Scientist: The target is a single-stranded DNA-binding protein from Xanthomonadaceae.

Target sequence: MSRGHQRVIVTGHLGADPEVKAPQAGGLIADFRVAVTEVFKNRAGEREEHTEWLRIKAFNRCAEIAQQYLRKGSLVTIEGKLRTERWQASDGSDRYSAWIYCDPRGLTLHGGREHARTGVEHQGRSSAPPGRAPAQPQPGDVDDDIPF

Starting minibinder: SAYLIARLMAEIRAILEEPDEEEAEERAFVRLNEYRPRFASEDEFDEAEILMMDLFDEVFDAKAARRNQ

Folding the sequences together gives this model.
């Protein structure tokens, strides 16, 4: 059937600062990668981690917000659609790249991560804009210890 | 070209009149990708993506306003 549905919601940390493009005609695109890490026990009972790296493309207002507030290590939630790009490698084989196109309102910030314990030691250096989550104490030490 | 992008946006705007929002957005992505080889540069494709995502936002706002009684 031609009827399908897909929507992705991911929460994770940026691996690097967003790359931003501003075409001459106007508008903005932000390109960044989000690491989603899961922890589980393997058959031997040992703790194991798996990290999924997801490519995000954000546009316009979301791109402006990403440029202004997101940095390497930032925690973010992205809601959007998964789009697969087909391309041909130099050996002639088909390769596939996946992008999550952030919905126009699909970007959620979780506050400043780089001053993770509090804002107190870095109150003069926090560049997190006033607003949402930075005034919230982080939920605990786990956010600070999430792998990056 | 500016003409090519304007034509695509007119087509996408018409596609987005479809009541099934998910199907309309999917068809819009498909049409954008059909146009992709015709653009002279990646910058033109970037412009088209930007404009399409603005149309999604605009149409969503218009439909939300109509549902709000």
């Amino acid at each position: 059937m031609s009827r399908g549905h897909q929507r992705v919601i991911v929460t994770g940390h940026l691996g690097a600062d967003p790359e931003v493009k501003a075409p001459q005609a106007g508008g903005l695109i932000a390109d960044f990668r989000v690491a989603v890490t899961e922890v589980f026990k393997n058959r031997a009972g040992e703790r194991e981690e798996h990290t999924e790296w997801l490519r995000i493309k954000a546009f316009n207002r979301c791109a402006e917000i990403a440029q202004q507030y997101l940095r390497k290590g930032s925690l973010v939630t992205i809601e959007g659609k998964l789009r697969t790009e087909r391309w041909q490698a130099s050996d002639g084989s088909d390769r596939y790249s996946a992008w999550i196109y952030c919905d126009p309102r699909g970007l959620t910030l979780h506050g400043g991560r780089e001053h993770a314990r509090t804002g107190v030691e870095h109150q003069g250096r926090s560049s997190a804009p006033p607003g949402r989550a930075p005034a919230q104490p982080q939920p605990g030490d786990v956010d600070d210890d999430i792998p990056f | 070209s500016a003409y090519l992008i304007a034509r695509l946006m007119a087509e996408i705007r018409a596609i987005l009149e479809e009541p099934d929002e998910e199907e309309a957005e999917e068809r819009a992505f498909v049409r954008l990708n059909e146009y992709r080889p015709r653009f002279a540069s990646e910058d033109e494709f970037d412009e088209a993506e930007i404009l399409m995502m603005d149309l999604f936002d605009e149409v969503f706002d218009a439909k939300a306003a109509r549902r709000n009684q």

All structures and binding changes here are computed predictions, not laboratory measurements.

The first design changes the binder's Phe45 to Tyr, in helix 3. What happens?

Colleague: Phe45 has no consistent contact with the target, yet the substitution is expected to reduce affinity. The model cannot place the binder with confidence, and the contacts don't explain why an added hydroxyl matters.

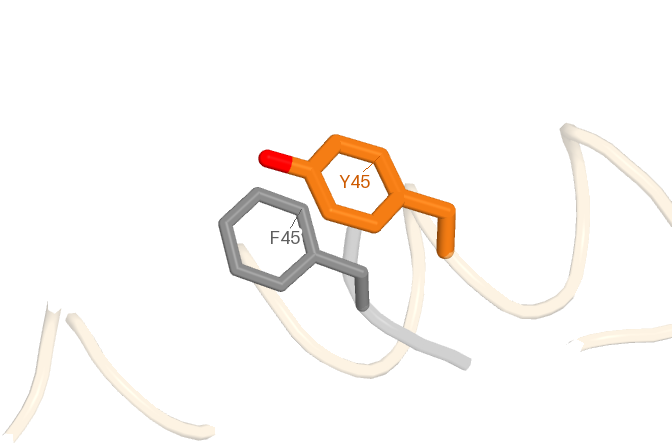
Phe45 to Tyr, with the old side chain gray and the new one orange; target residues, blue in close-ups, are too distant to appear here. Here and below, any dashes link polar atoms that lie close in one sampled model; the discussion ignores those that don't recur across predictions.

Scientist: What about the binder's Asp46 to Lys, on the same helix?

Colleague: Asp46 forms a salt bridge with the target's Lys21 and rests against Ile29. Lysine is expected to reduce affinity sharply. No reliable complex emerges, probably because an attraction to Lys21 becomes a repulsion.

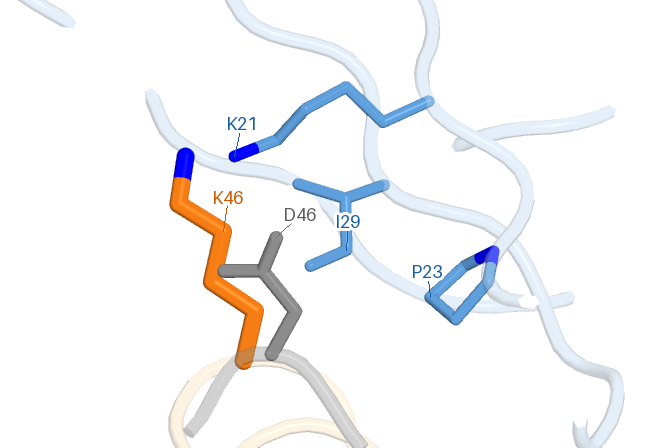
Asp46 to Lys, overlaid on the parent's pose, with target Lys21, Pro23 and Ile29.

Scientist: Suppose we combine Glu49 to Trp with Asp61 to Glu.

Colleague: Both are in helix 3. Glu49 pairs with the target's Lys57, lies against Phe59 and Tyr101, and hydrogen-bonds to that tyrosine. Asp61 pairs with the target's Arg105. Together the substitutions are expected to reduce affinity greatly, leaving the binding mode uncertain. Tryptophan may be too bulky, though its effect isn't isolated.

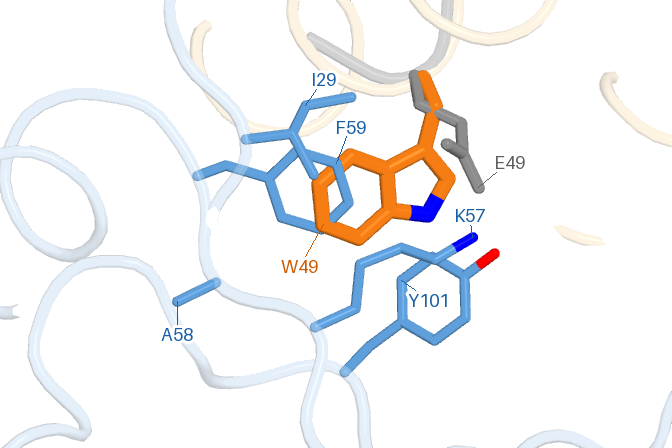
Glu49 to Trp, overlaid on the parent's pose, with target Lys57, Phe59 and Tyr101.

Scientist: And Asp46 to Glu?

Colleague: This lengthens the acid that meets the target's Lys21 and Ile29. Affinity is expected to stay about the same, so the parent sequence stands. Glutamate keeps the salt bridge and lies against both residues, suggesting room for a longer side chain.

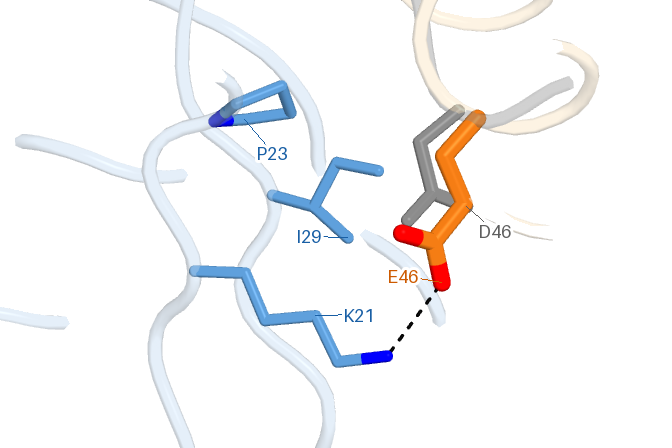
Asp46 to Glu, with target Lys21, Pro23 and Ile29.

Scientist: How do Glu22 to Gly, Glu26 to Asp, Ile50 to Glu and Asp61 to Glu fare together?

Colleague: In helix 2, Glu22 grazes the target's His5 and Lys81, and Glu26 pairs with Arg83. In helix 3, Ile50 nestles against the target's Pro23, Gly27, Leu28 and Ile29, with a backbone hydrogen bond to Asn60, while Asp61 pairs with Arg105. A large reduction in affinity is expected, with no dependable placement. A charge in Ile50's largely nonpolar niche is one plausible cause.

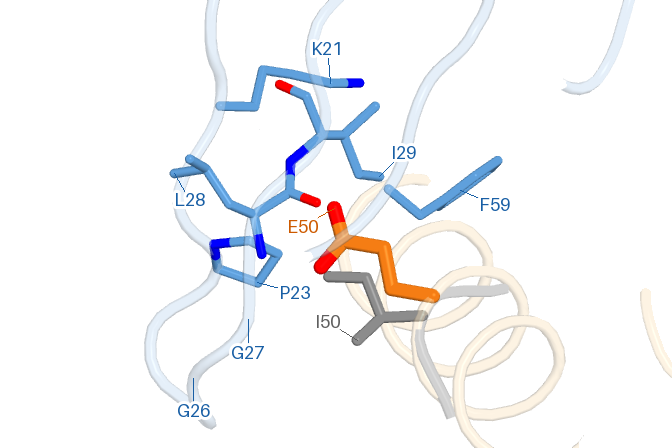
Ile50 to Glu, overlaid on the parent's pose, with target Pro23, Gly27, Leu28 and Ile29.

Scientist: Now take Asp46 to Met, Ile50 to His, Met53 to Gln and Asp57 to Val.

Colleague: Asp46 meets the target's Lys21, and Ile50 fills the niche by Pro23 and Ile29. Met53 covers the target's Phe59 and Pro104, while Asp57 touches Pro104 and pairs with Arg105. This set is expected to reduce affinity severely. The complex is unresolved, perhaps because two hydrophobic contacts turn polar while two acids disappear.

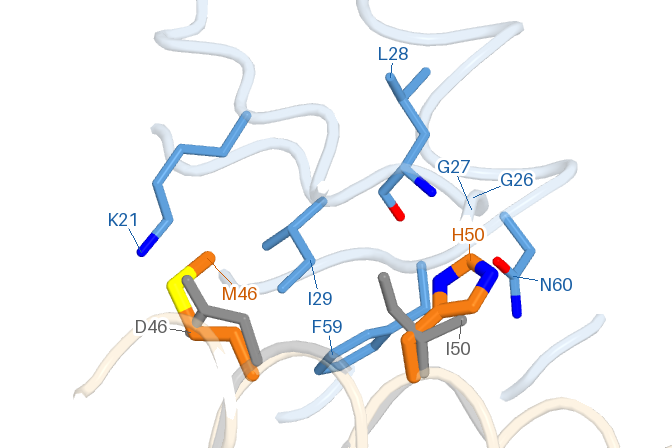
Ile50 to His and Asp46 to Met, overlaid on the parent's pose, with target Lys21, Ile29 and Phe59.

Scientist: What does Ile50 to Asp do alone?

Colleague: It replaces the hydrocarbon lying against the target's Pro23 and Gly27 through Ile29. Affinity is expected to fall steeply, and the model finds no convincing arrangement. A carboxylate there would likely shed water without gaining a charged partner.

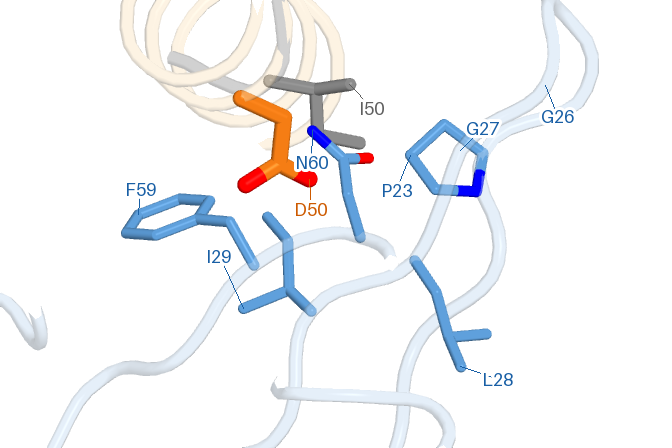
Ile50 to Asp, overlaid on the parent's pose, with target Pro23, Gly27, Leu28 and Ile29.

Scientist: And Glu49 to Gln?

Colleague: That neutralizes the partner of the target's Lys57, beside Phe59 and Tyr101. Little change in affinity is expected, and the parent sequence stays. Glutamine hydrogen-bonds to the target's Lys57, Glu85 and Tyr101 and still touches Phe59. Elsewhere, the binder's Asp20 and Glu23 reach the target's Arg3, and its Asn33 bonds to the target's Thr84 backbone. Reach and hydrogen bonding may matter more than charge at position 49.

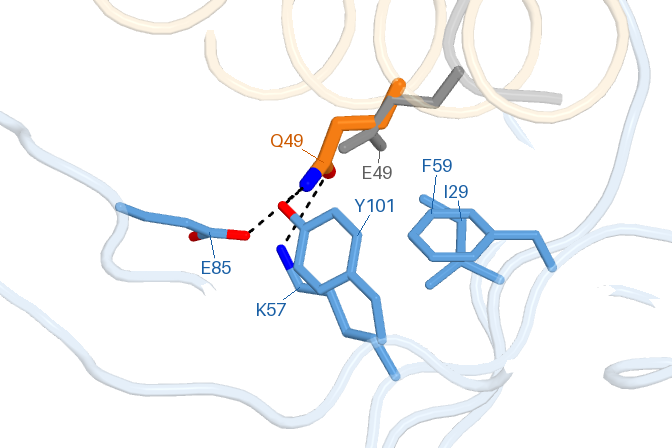
Glu49 to Gln, with target Lys57, Phe59, Glu85 and Tyr101.

Scientist: What about Glu49 to Phe?

Colleague: Glu49 touches two target rings, Phe59 and Tyr101, as well as Lys57. Phenylalanine is expected to reduce affinity drastically. No trustworthy complex forms, presumably because a rigid ring fits poorly and cannot supply the hydrogen bonds of glutamate or glutamine.

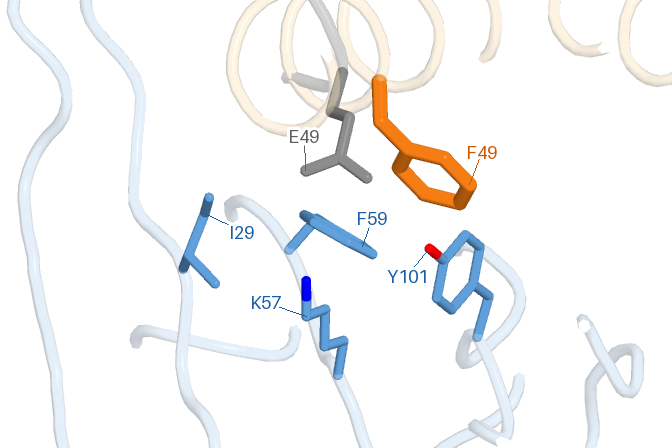
Glu49 to Phe, with target Ile29, Lys57, Phe59 and Tyr101.

Scientist: And Ile50 to Val?

Colleague: This trims one carbon from the side chain against the target's Pro23, Gly27, Leu28 and Ile29. It is expected to enhance affinity, and the design becomes the parent sequence. Valine loses Leu28 but keeps the other contacts. The binder's Asp43 now bonds to the target's Gln24 backbone, its Asp46 lies against Lys21, and its Glu22 pairs with Arg7. A smaller nonpolar residue may let the helix settle more snugly.

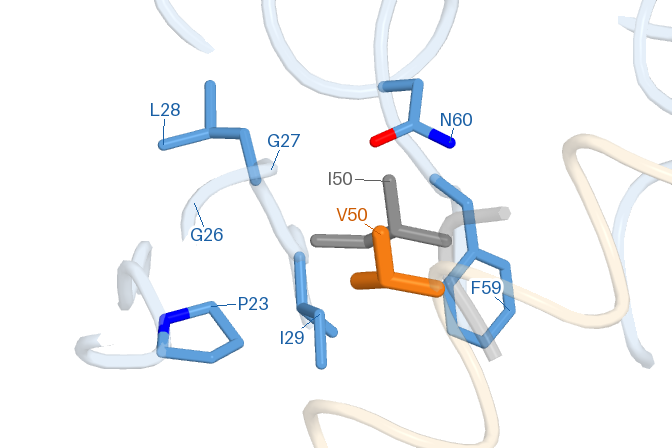
Ile50 to Val, with target Pro23, Gly27, Leu28 and Ile29.

Scientist: From there, how about Val30 to Phe with Glu49 to Asp?

Colleague: Val30, in helix 2, only brushes the target's Arg83. Glu49 engages the target's Lys57, Phe59 and Tyr101, close to the similarly charged Glu85. The pair is expected to reduce affinity substantially, with the binder's position left unclear. Aspartate may fall short of its partners, or the new ring may crowd the interface.

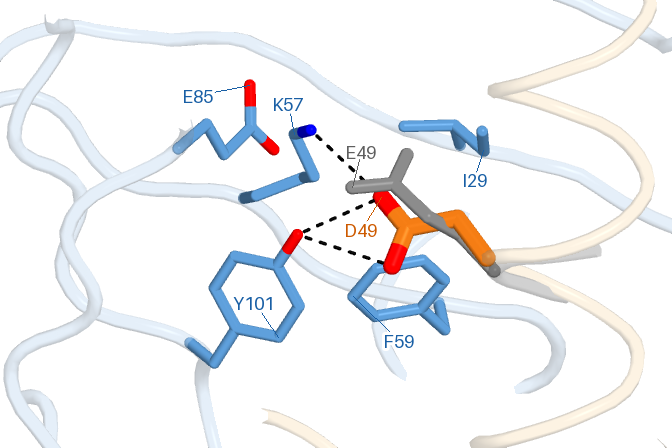
Glu49 to Asp, with target Lys57, Phe59, Glu85 and Tyr101.

Scientist: What comes of Glu26 to Asp with Glu47 to Phe?

Colleague: Glu26 pairs with the target's Arg83, and Glu47, in helix 3, touches the target's Ala25. Enhanced affinity is expected, so both enter the parent sequence. Asp26 bridges the target's Lys81 and Arg83, while Phe47 spreads over the loop at Pro23, Ala25 and Gly26. The binder's Asp43 also gains Pro23, though its Met53 loses Pro104. A ring plausibly suits that uncharged loop, but either substitution could drive the gain.

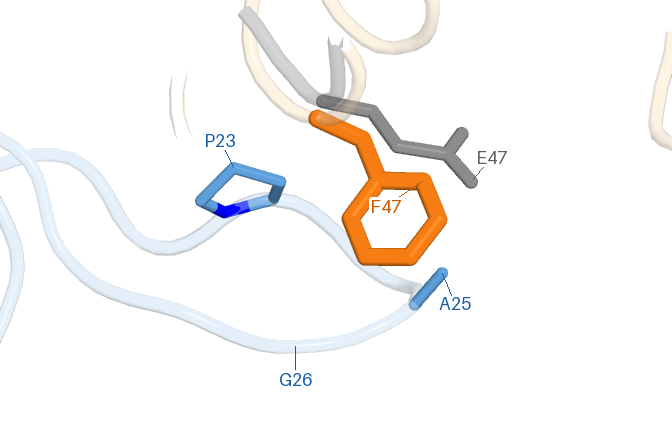
Glu47 to Phe, with target Pro23, Ala25 and Gly26.

Scientist: Consider Glu34 to Gln, Phe45 to Arg, Asp46 to Met and Asp54 to Thr.

Colleague: Glu34, in helix 2, has no lasting target contact, and Phe45 skims the target's Glu85. Asp46 lies against the target's Lys21, Pro23 and Ile29, pairing with the lysine, and Asp54 hydrogen-bonds to Asn60. The combination is expected to enhance affinity, and all four carry forward.

Met46 keeps those three neighbors without the salt bridge, so nonpolar packing may suffice. Thr54 retains its hydrogen bond, while Gln34 and Arg45 make no stable contact. The binder's Phe29 and Asn33 gain the target's Thr84, and Met53 recovers Pro104, though Val50 loses its backbone bond to Asn60. No single substitution can take the credit.

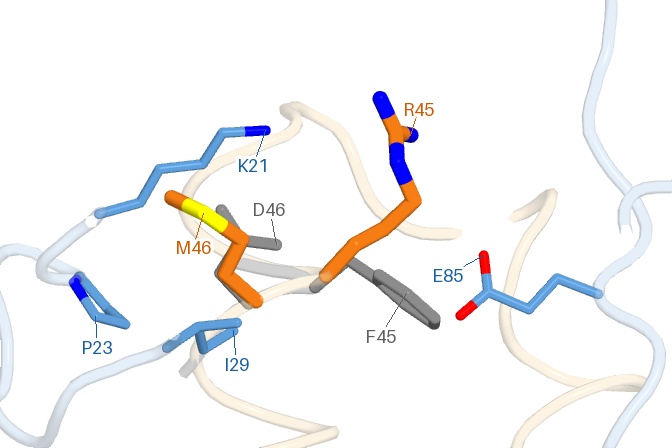
Asp46 to Met and Phe45 to Arg, with target Lys21, Pro23, Ile29 and Glu85.

Scientist: What about Asp20 to Glu, Glu23 to Phe, Phe29 to Leu and Met46 to Lys?

Colleague: Asp20, in a loop, grazes the target's Arg3, and Glu23, in helix 2, rests on it. Phe29 covers the target's Arg83, Thr84, Glu85 and Tyr101, while Met46 sits by Lys21, Pro23 and Ile29. Affinity is expected to drop heavily, and no clear docking results. Lys46 may again repel Lys21, and leucine may cover less of Phe29's broad patch.

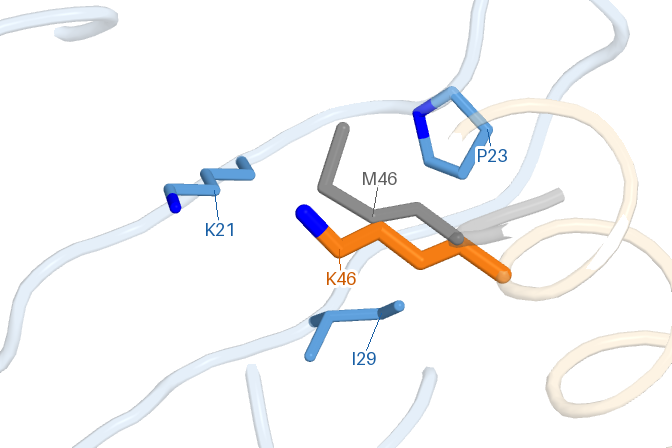
Met46 to Lys, with target Lys21, Pro23 and Ile29.

Scientist: And Arg45 to Tyr with Phe60 to Met?

Colleague: Arg45 has no persistent partner, while Phe60, in helix 3, lies against the target's Arg105. These are expected to reduce affinity. Tyr45 only brushes the target's Tyr101, and Met60 loses Arg105. The binder's Glu49 gains packing on Tyr101, but its Phe29 and Asn33 lose Thr84. Removing a ring from beside arginine may cost something, although Tyr45 was also unfavorable alone.

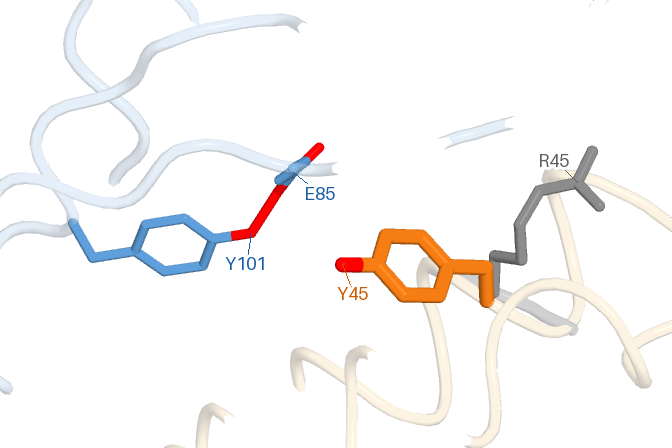
Arg45 to Tyr, with target Glu85 and Tyr101.

Scientist: Take Asp20 to Pro, Glu23 to Gln, Glu25 to Lys and Glu49 to Tyr.

Colleague: Asp20 and Glu23 lie by the target's Arg3, Glu25 in helix 2 skims Arg83, and Glu49 meets Lys57 and Phe59. A major reduction in affinity is expected, without a credible bound structure. Stripping acids from a basic surface and putting a ring at position 49 could both contribute.

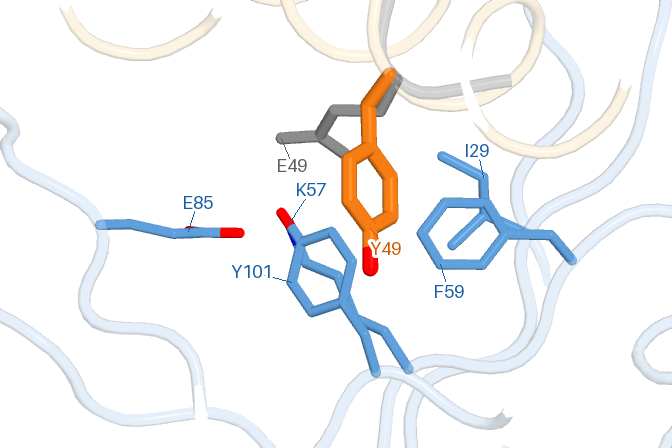
Glu49 to Tyr, overlaid on the parent's pose, with target Lys57, Phe59, Glu85 and Tyr101.

Scientist: How about Ala2 to Pro with Asp57 to Gln?

Colleague: Ala2, in helix 1, has no regular target contact. Asp57 touches the target's Pro104 and pairs with Arg105. Affinity is expected to be essentially unchanged, so neither is kept. Pro2 remains uninvolved, and Gln57 touches Pro104 without the salt bridge, while the binder's Met53 loses Pro104. That bridge seems dispensable, perhaps because the binder's Asp61 also serves Arg105.

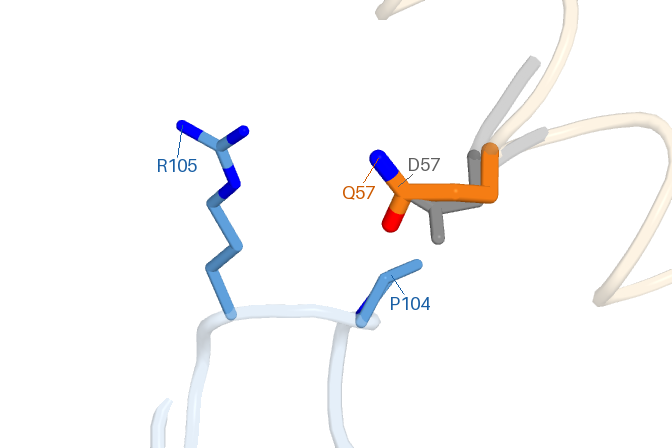
Asp57 to Gln, with target Pro104 and Arg105.

Scientist: What of Asn33 to Asp, Asp43 to Tyr, Glu49 to Tyr and Met53 to Trp?

Colleague: Asn33 bonds to the target's Thr84 backbone and touches Glu85. Asp43 meets the target's Pro23 and Gln24, Glu49 its Lys57 and Phe59, and Met53 its Phe59 and Pro104. The set is expected to reduce affinity greatly, and the placement becomes unreliable. Three large rings may overfill the interface, and Asp33 could repel Glu85.

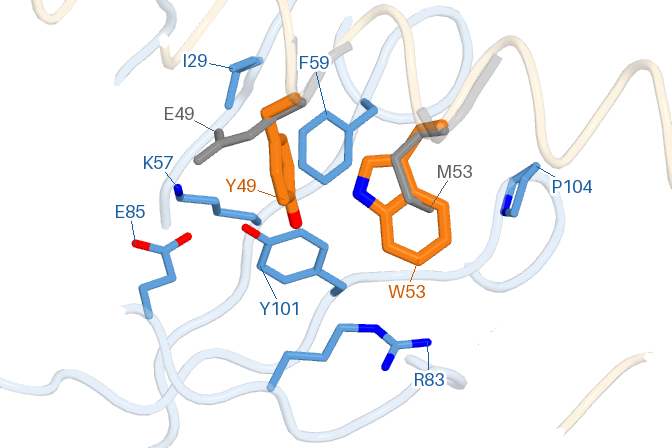
Met53 to Trp and Glu49 to Tyr, overlaid on the parent's pose, with target Lys57, Phe59, Tyr101 and Pro104.

Scientist: And Glu49 to Phe with Thr54 to Tyr?

Colleague: Glu49 pairs with the target's Lys57 beside Phe59, and Thr54 hydrogen-bonds to Asn60. Here affinity is expected to decline sharply, with no well-defined complex. Phe49 alone had a similar effect, so this says little about Tyr54.

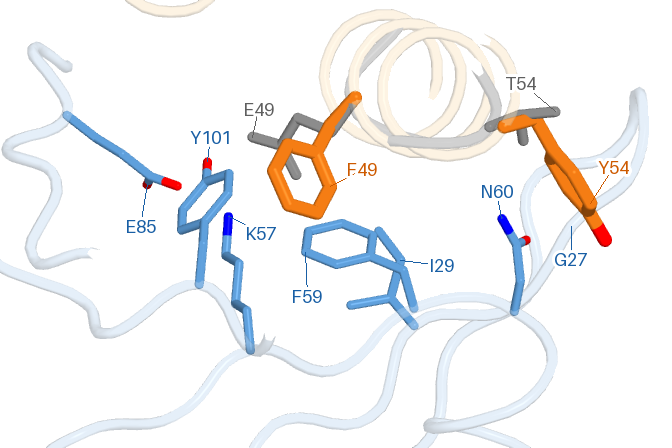
Glu49 to Phe and Thr54 to Tyr, overlaid on the parent's pose, with target Lys57, Phe59 and Asn60.

Scientist: Which design comes out best overall?

Colleague: The one carrying Asp26, Gln34, Arg45, Met46, Phe47, Val50 and Thr54. Its modelled interface is confident, and it is expected to enhance affinity greatly over the start.

Final sequence: SAYLIARLMAEIRAILEEPDEEEAEDRAFVRLNQYRPRFASEDERMFAEVLMMTLFDEVFDAKAARRNQ

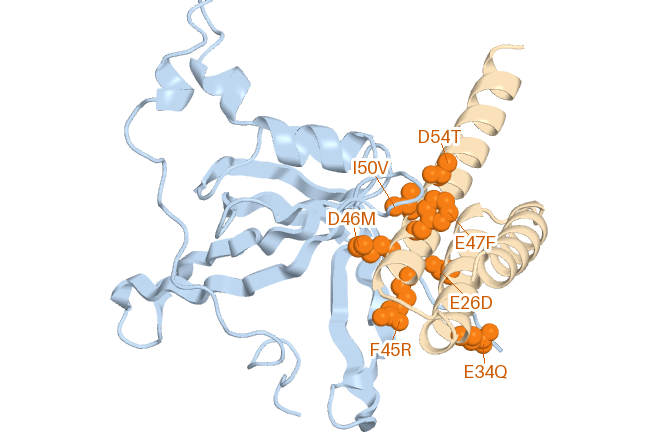
The final complex, with the target pale blue, the binder pale orange and side chains that differ from the start as orange spheres.

Scientist: So what does this target want from a binder?

Colleague: The predictions favor nonpolar contacts from helix 3 along the target's Pro23 to Ile29 stretch: a small hydrophobic residue at binder position 50 and, on evidence from combined substitutions, a ring at 47 and methionine at 46. Position 49 suits glutamate or glutamine, reaching the target's Lys57.

The best design also keeps Phe29 over the target's Arg83 and Tyr101, Met53 on Phe59 and Pro104, Phe60 against Arg105, and small polar residues at 33 and 54 for hydrogen bonds. Acids at binder positions 22, 26, 57 and 61 meet the target's Arg3, Lys81, Arg83 and Arg105, though the charge at 57 appears optional.

The predictions argue against tyrosine at binder position 45, lysine at 46, aromatic rings at 49 and charged or polar residues at 50.